Mutations in a nanobody designed against a Desulfuromonadales cation transporter

Target, a cation transporter from Desulfuromonadales (possibly a single domain): MTETRKRQAITELFRVADYARIAHHIRGRIRIKFPLAAKKGLADIALESLAGQLPGVQHYRINGKNGSLVIDYDPAVIPCQMWERIINSAPEGRPALAEELLSIWTHSLEGEQA

Starting nanobody (both chains are numbered sequentially): QVQLQESGGGLVQAGGSLRLSCAASGRNVSKYGMGWFRQAPGKEREFVATVDAFFDTTVYADFVKGRFTLSRDNAKNMVYLQMNSLKPEDTAVYYCGAAGLSGSLRDPSVYAYWGQGTQVTVSS

Predicted starting complex, target first:
């Protein structure tokens, strides 16, 4: 996956985060809820592909009727607090957070290829 | 790891109707953002209609909105495109795609799986 596509995915991730709320979070598993407004605001995004491509994501489960997304992830790859920081991010903090996530993603890809 | 096969194309007079089918095997269509695209000779593949996997929301290209209807039958593992009021400019090979990369469902580059296409020809 090219750096350009990773950066596009991170931009989409922040757009998704604007609608997202953490319903439940334990180490290695996060439940995210979306309000009805997300149906219109995210209508043309391949959200499931985005979830599956993020570094450290092992499995995900969607329930569109309840607006629920559950992600199982490897905390050794993506720190637990990273999810909290992304979803609760303010716009002015996003450029720095994006570079952190890009760095994690780049190292994860290198490890998978080795 | 989904295989897709389109059917239902053919020759039809202007004003006529066709129903395209996309049969999936391997994984269920409910797991993917799905799209219908078309390609006329010498042109790039262009967006016709999409449905996202999460909210089940359909989106249509401006030129086909109101004439075409996308539907999905998860039990039969099928996606359909009902095409009404067909025009000669609708003549193209129609492709069914399943998304595998993040990005806009309108963008063919996010689609990892494609069928072989079905020809639609609309005569005047």

All structures and binding outcomes here are computed predictions, with no measured affinities behind them.

Trial 1. F55N was made in the starting nanobody, which served as the template. F55, in CDR2, lay against target residues F34, A38, K39 and L42. The mutation was computed to be strongly unfavorable. No reliable binding pose emerged, probably because a small polar amide could not cover the largely nonpolar patch occupied by the ring.

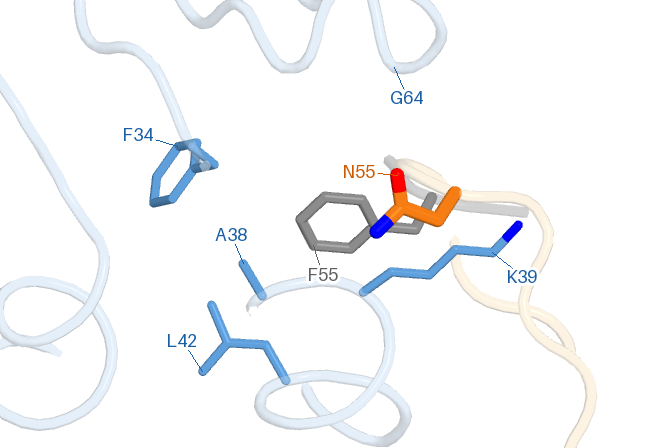
F55N overlaid on the template's pose, with the old side chain in gray, the new one in orange and target residues F34, A38, K39, L42 and G64 in blue. The close-ups each come from a single predicted structure, whose polar contacts are dashed; only those that persist from model to model count as bonds in the text.

Trial 2. G100L+L101T+L105V altered CDR3. The G100 backbone hydrogen-bonded to target Q53, L101 grazed the target, and L105 packed along the target's D44–A46 loop while making a backbone hydrogen bond with D44. The modelled interaction got much weaker, and the complex could not be placed with confidence. Crowding at position 100 or poorer packing at 105 could have contributed, but the effects were not separable.

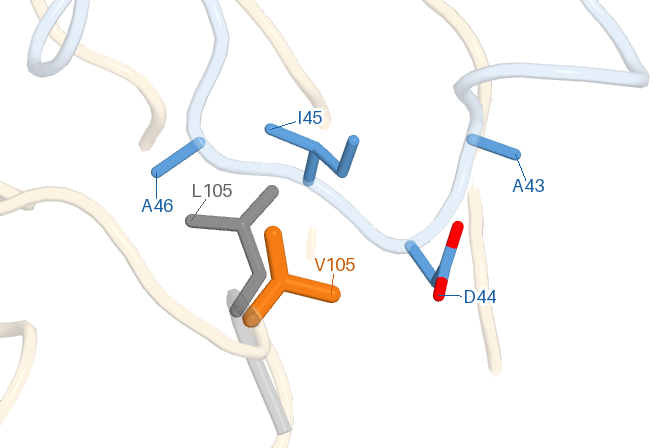
L105V beside target residues A43, D44, I45 and A46.

Trial 3. G103L added a side chain to a CDR3 glycine whose backbone hydrogen-bonded to target E12 and to the backbone of target A46. This was computed to be highly unfavorable. No dependable pose was found, suggesting that the loop approached the target too closely here to accommodate leucine, or needed a conformation that suits glycine.

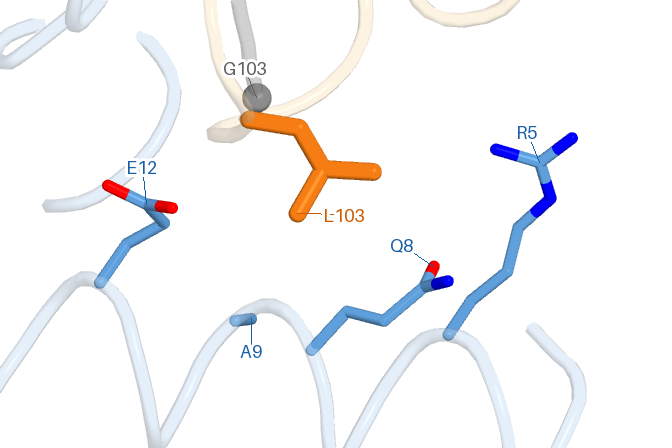
G103L near target residues R5, Q8, A9 and E12.

Trial 4. F55V replaced the ring that rested on target F34, A38, K39 and L42. The modelled interaction became far weaker, with no well-defined pose. Valine is nonpolar but short, so hydrophobicity without reach was apparently insufficient.

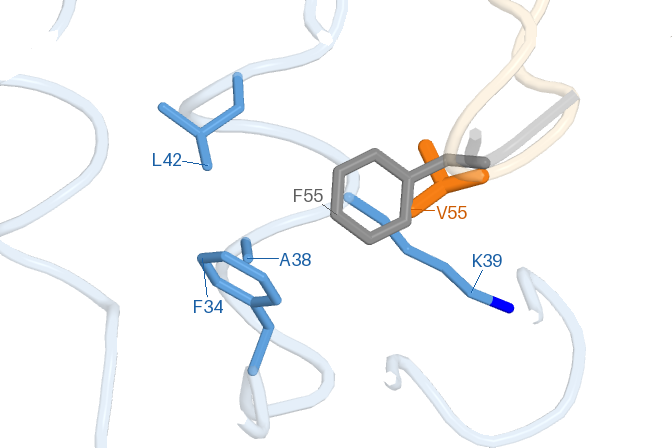
F55V with target residues F34, A38, K39 and L42.

Trial 5. L101V shortened a CDR3 side chain that only brushed target R5, A46, S49 and Q53. The mutation was computed to be about neutral, and the template was retained. Valine kept the same light contacts, although the hydrogen bond from binder G100 to target Q53 was lost. The extra length of leucine seemed to contribute little.

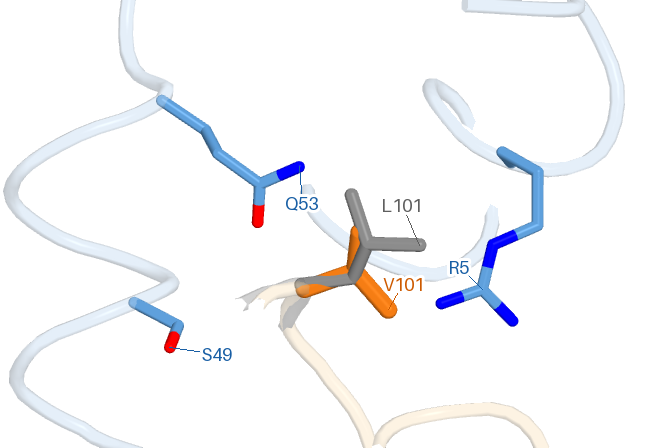
L101V next to target residues R5, S49 and Q53.

Trial 6. S109T added a methyl group to a CDR3 residue whose backbone hydrogen-bonded to target R5. The modelled interaction was essentially unchanged, so the template stood. T109 made only glancing contact with R5, which suggested that the original hydrogen bond was dispensable.

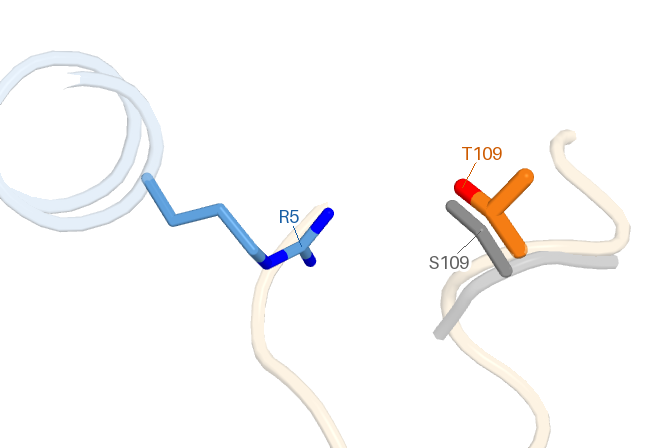
S109T beside target R5.

Trial 7. L105E introduced a charge at the leucine that lay along target D44, I45 and A46. It was computed to be strongly unfavorable and left the pose uncertain. Glutamate would have given up nonpolar packing and placed a carboxylate near the acidic D44, either of which could account for the result.

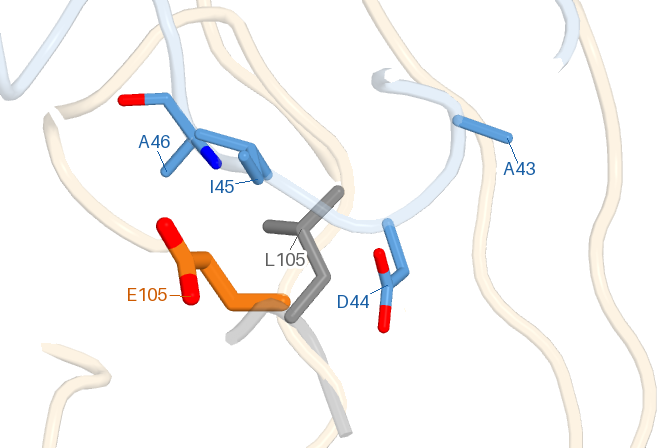
L105E overlaid on the template's pose, with target residues A43 to A46.

Trial 8. A53H+F55I+S102A spanned CDR2 and CDR3. Binder A53 contacted target E48, F55 covered the patch around target F34, and S102 touched target L50 and hydrogen-bonded to target Q53. Together the mutations made the modelled interaction much weaker, and no trustworthy pose remained. Losing F55 was a plausible cause given trials 1 and 4, but added bulk at 53 or the missing hydroxyl at 102 could also have mattered.

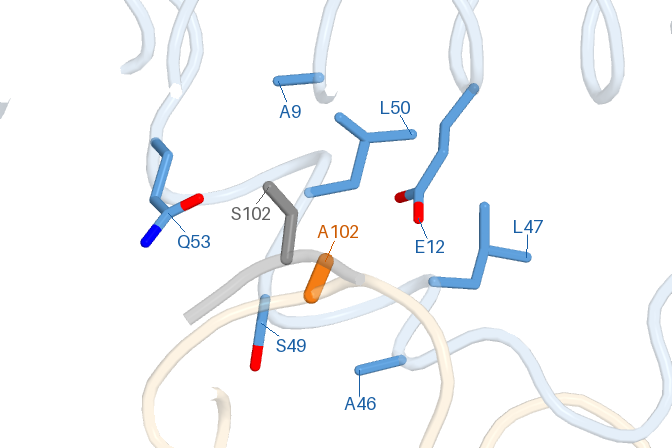
S102A overlaid on the template's pose, near target residues A9, E12, S49, L50 and Q53.

Trial 9. S104G removed a CDR3 side chain that was only in slight contact with target E12 and D44. The computed effect was highly unfavorable, with no reliable pose. Such sparse contacts did not explain the loss. A second glycine next to G103 may have made the loop too flexible.

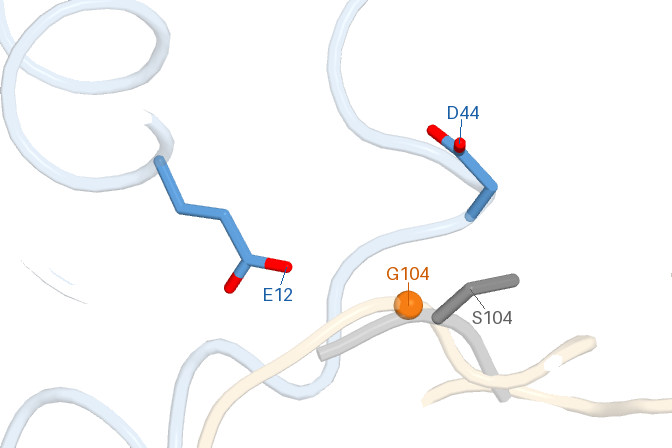
S104G with target residues E12 and D44.

Trial 10. F55H put a different aromatic ring at the position facing target F34, A38, K39 and L42. The modelled interaction got far weaker, and the binding arrangement was again unresolved. Histidine is smaller and more polar than phenylalanine, so aromatic character alone did not appear to satisfy this patch.

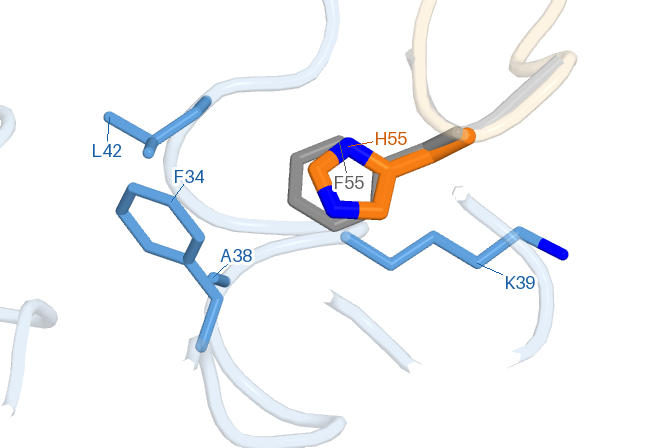
F55H overlaid on the template's pose, with target residues F34, A38, K39 and L42.

Trial 11. S102P replaced the CDR3 serine that touched target L50 and hydrogen-bonded to target Q53 through both backbone and side chain. The mutation was computed to be strongly favorable, and the variant became the template. Proline gave up those bonds but packed against target M1, A9, S49, L50 and Q53. Its nonpolar ring probably filled the space between these mostly helical residues better, and may also have stiffened the loop.

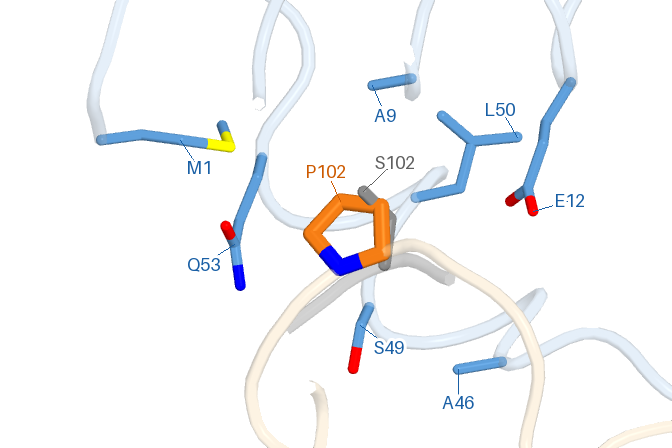
S102P among target residues M1, A9, S49, L50 and Q53.

Trial 12. V110T exchanged a methyl for a hydroxyl at a CDR3 position that grazed target R5. The modelled interaction got stronger, and T110 joined P102 in the template. Threonine lightly touched target A46, while the backbone hydrogen bond from binder S109 to target R5 disappeared. These contacts offered no clear explanation for the gain.

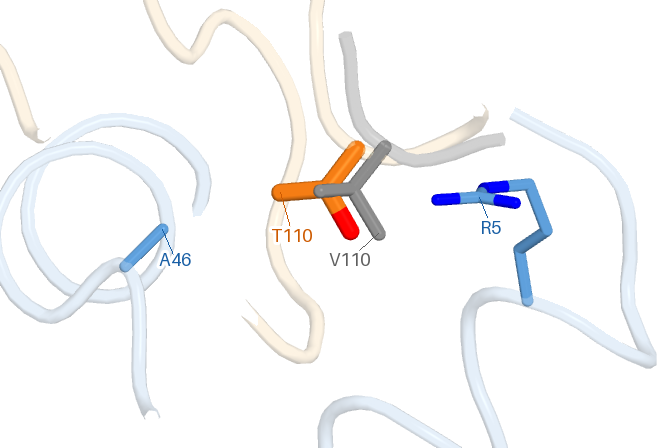
V110T near target residues R5 and A46.

Trial 13. F54W+S109E+A112T combined one CDR2 mutation with two in CDR3. F54 lay against target F34, L47, I62, G64 and G67–L69, S109 brushed target R5, and A112 had no persistent target contact. The combination was computed to be favorable, and all three mutations entered the template.

W54 kept target F34, L47, I62 and L69, exchanged G64, G67 and S68 for E48, A51 and Y60, and hydrogen-bonded to Y60. Binder F55 gained packing on target L47 and G64, E109 formed a salt bridge with target R5, and T112 still made no lasting contact. The larger ring bridging helix and strands and the new charge pair were both plausible contributors, but neither was tested alone.

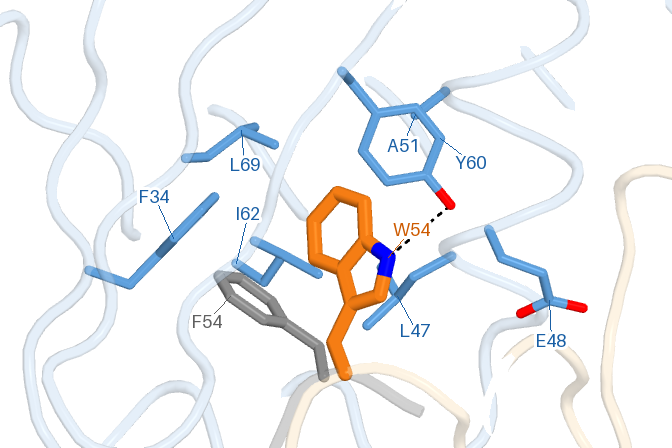
F54W with target residues F34, L47, E48, A51, Y60, I62 and L69.

Trial 14. F55L placed an aliphatic side chain where the ring now contacted target F34, A38, K39, L47 and G64. The modelled interaction became much weaker. Leucine stayed against A38 and K39 and made a backbone hydrogen bond to K39, but lost F34, L47 and G64. As with the earlier replacements, the likely shortcoming was the absence of a broad nonpolar ring to span the patch.

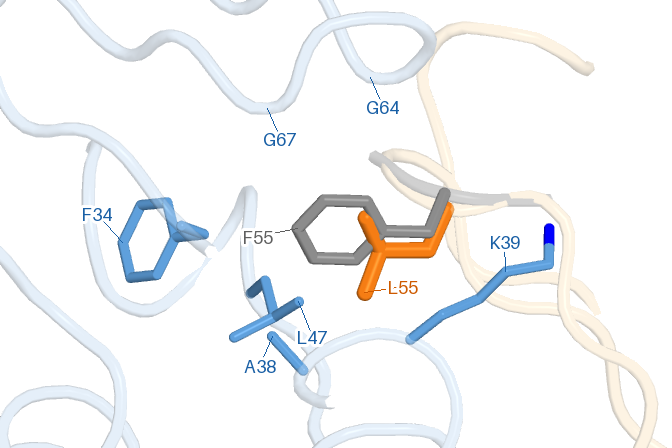
F55L with target residues F34, A38, K39, L47, G64 and G67.

Trial 15. T110Q lengthened a side chain that made marginal contact with target R5 and A46. This was computed to be strongly unfavorable. Glutamine brushed target R5 and Q8, and binder A99 gained a backbone hydrogen bond to target S49, while P102 lost one that it had by then formed with target R5. The direct contacts explained little, although a shift in CDR3 after removal of the compact, branched threonine was possible.

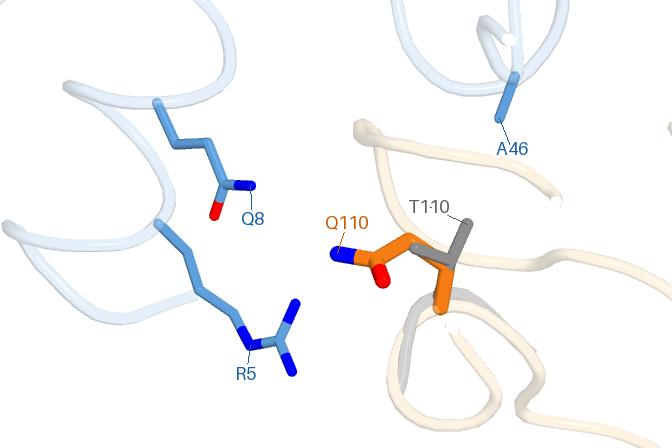
T110Q near target residues R5, Q8 and A46.

Trial 16. F55I+L101I+P102I put isoleucine at three positions. F55 covered the patch around target F34, L101 now packed against target R5, and P102 sat among target M1, A9, S49, L50 and Q53 with its backbone bonded to R5. The modelled interaction got far weaker, and no convincing pose was obtained. Removing the phenyl ring and the proline could each have been costly, but no single mutation could be blamed.

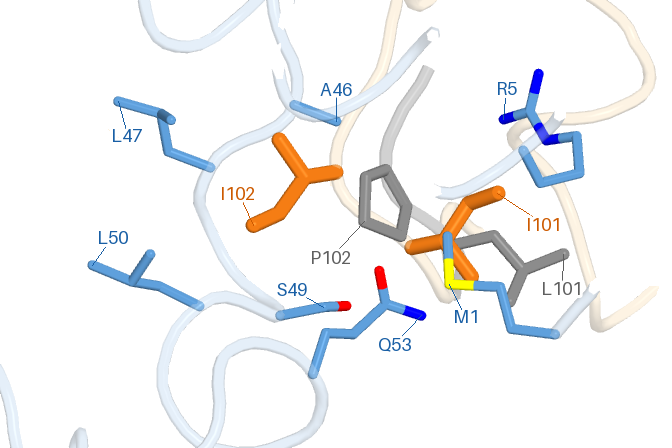
P102I and L101I with target residues M1, R5, S49, L50 and Q53.

Trial 17. W54F+P102S+E109S restored three starting residues. W54 had hydrogen-bonded to target Y60, P102 had packed around target A9 and L50, and E109 had paired with target R5. The set was computed to be highly unfavorable. F54 returned to its earlier contacts without Y60, and F55 lost target L47 and G64. S102 regained its bonds to target Q53 but no longer packed on M1, A9 or S49, and the salt bridge vanished. The result was consistent with trials 11 and 13 without apportioning the loss.

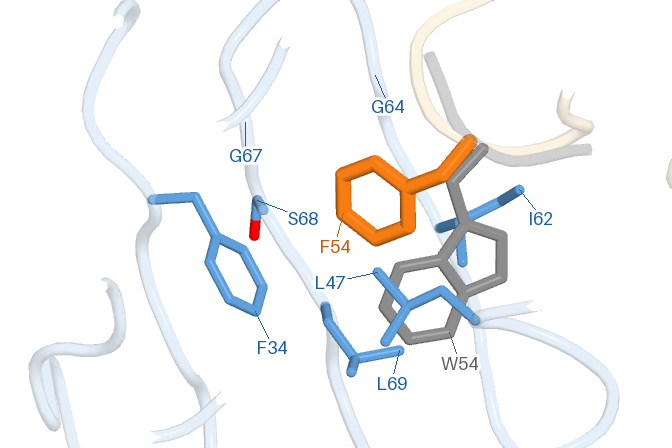
W54F with target residues F34, L47, I62, G64, G67, S68 and L69.

Trial 18. D52N+W54F+P102S removed the charge from a CDR2 aspartate that grazed target A43, I45 and L47. It also reverted the tryptophan bonded to target Y60 and the proline packed near target L50. The modelled interaction got much weaker. N52 hydrogen-bonded to the backbone of target L42, A43 and I45, and binder R106 formed a salt bridge with target D44. However, the Y60 bond and much of the proline's packing were lost, as were contacts from binder F55 and T57. The added polar bonds apparently could not compensate, although the effect of D52N alone remained unknown.

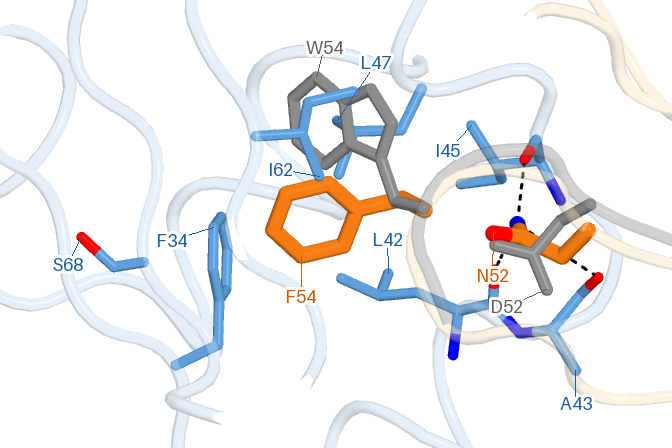
W54F and D52N with target residues F34, L42, A43, I45, L47 and I62.

The best design was the template from trial 13, carrying F54W+S102P+S109E+V110T+A112T. Its modelled interaction was far stronger than that of the starting nanobody, and its interface was predicted with confidence.

Final sequence: QVQLQESGGGLVQAGGSLRLSCAASGRNVSKYGMGWFRQAPGKEREFVATVDAWFDTTVYADFVKGRFTLSRDNAKNMVYLQMNSLKPEDTAVYYCGAAGLPGSLRDPETYTYWGQGTQVTVSS

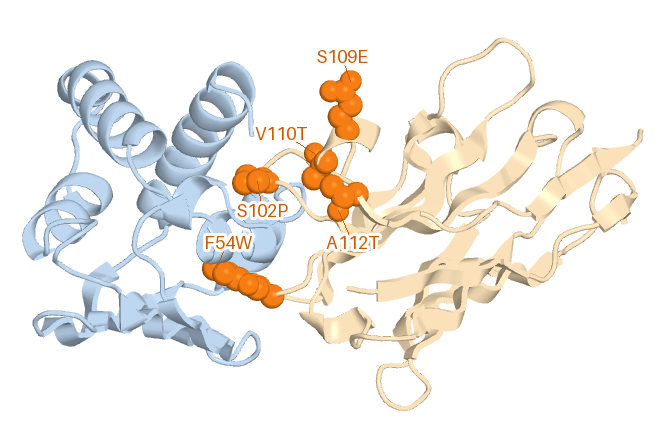
The whole final complex, with the target in pale blue, the binder in pale orange and side chains that differ from the start as orange spheres.

For this target, the predictions favored large aromatic side chains in CDR2 and a compact, closely fitted CDR3. Binder position 55 needed phenylalanine against target F34, A38, K39 and L47, as every smaller or more polar replacement fared much worse. Proline at 102, packed between target A9, S49 and L50, gave the largest gain from a single mutation. Tryptophan at 54, reaching target Y60, and glutamate at 109, opposite target R5, were favored as part of a group that also included T112. Threonine was preferred to valine or glutamine at 110, for unclear reasons.

The predictions also favored keeping G103 and S104 beside target E12 and leucine at 105 along the target's D44–A46 loop, whereas valine at 101 and threonine at 109 were tolerated in the starting design. They argued against bulk at 103, glycine at 104, a negative charge at 105, and trading the packing at 54, 55 and 102 for extra hydrogen bonds.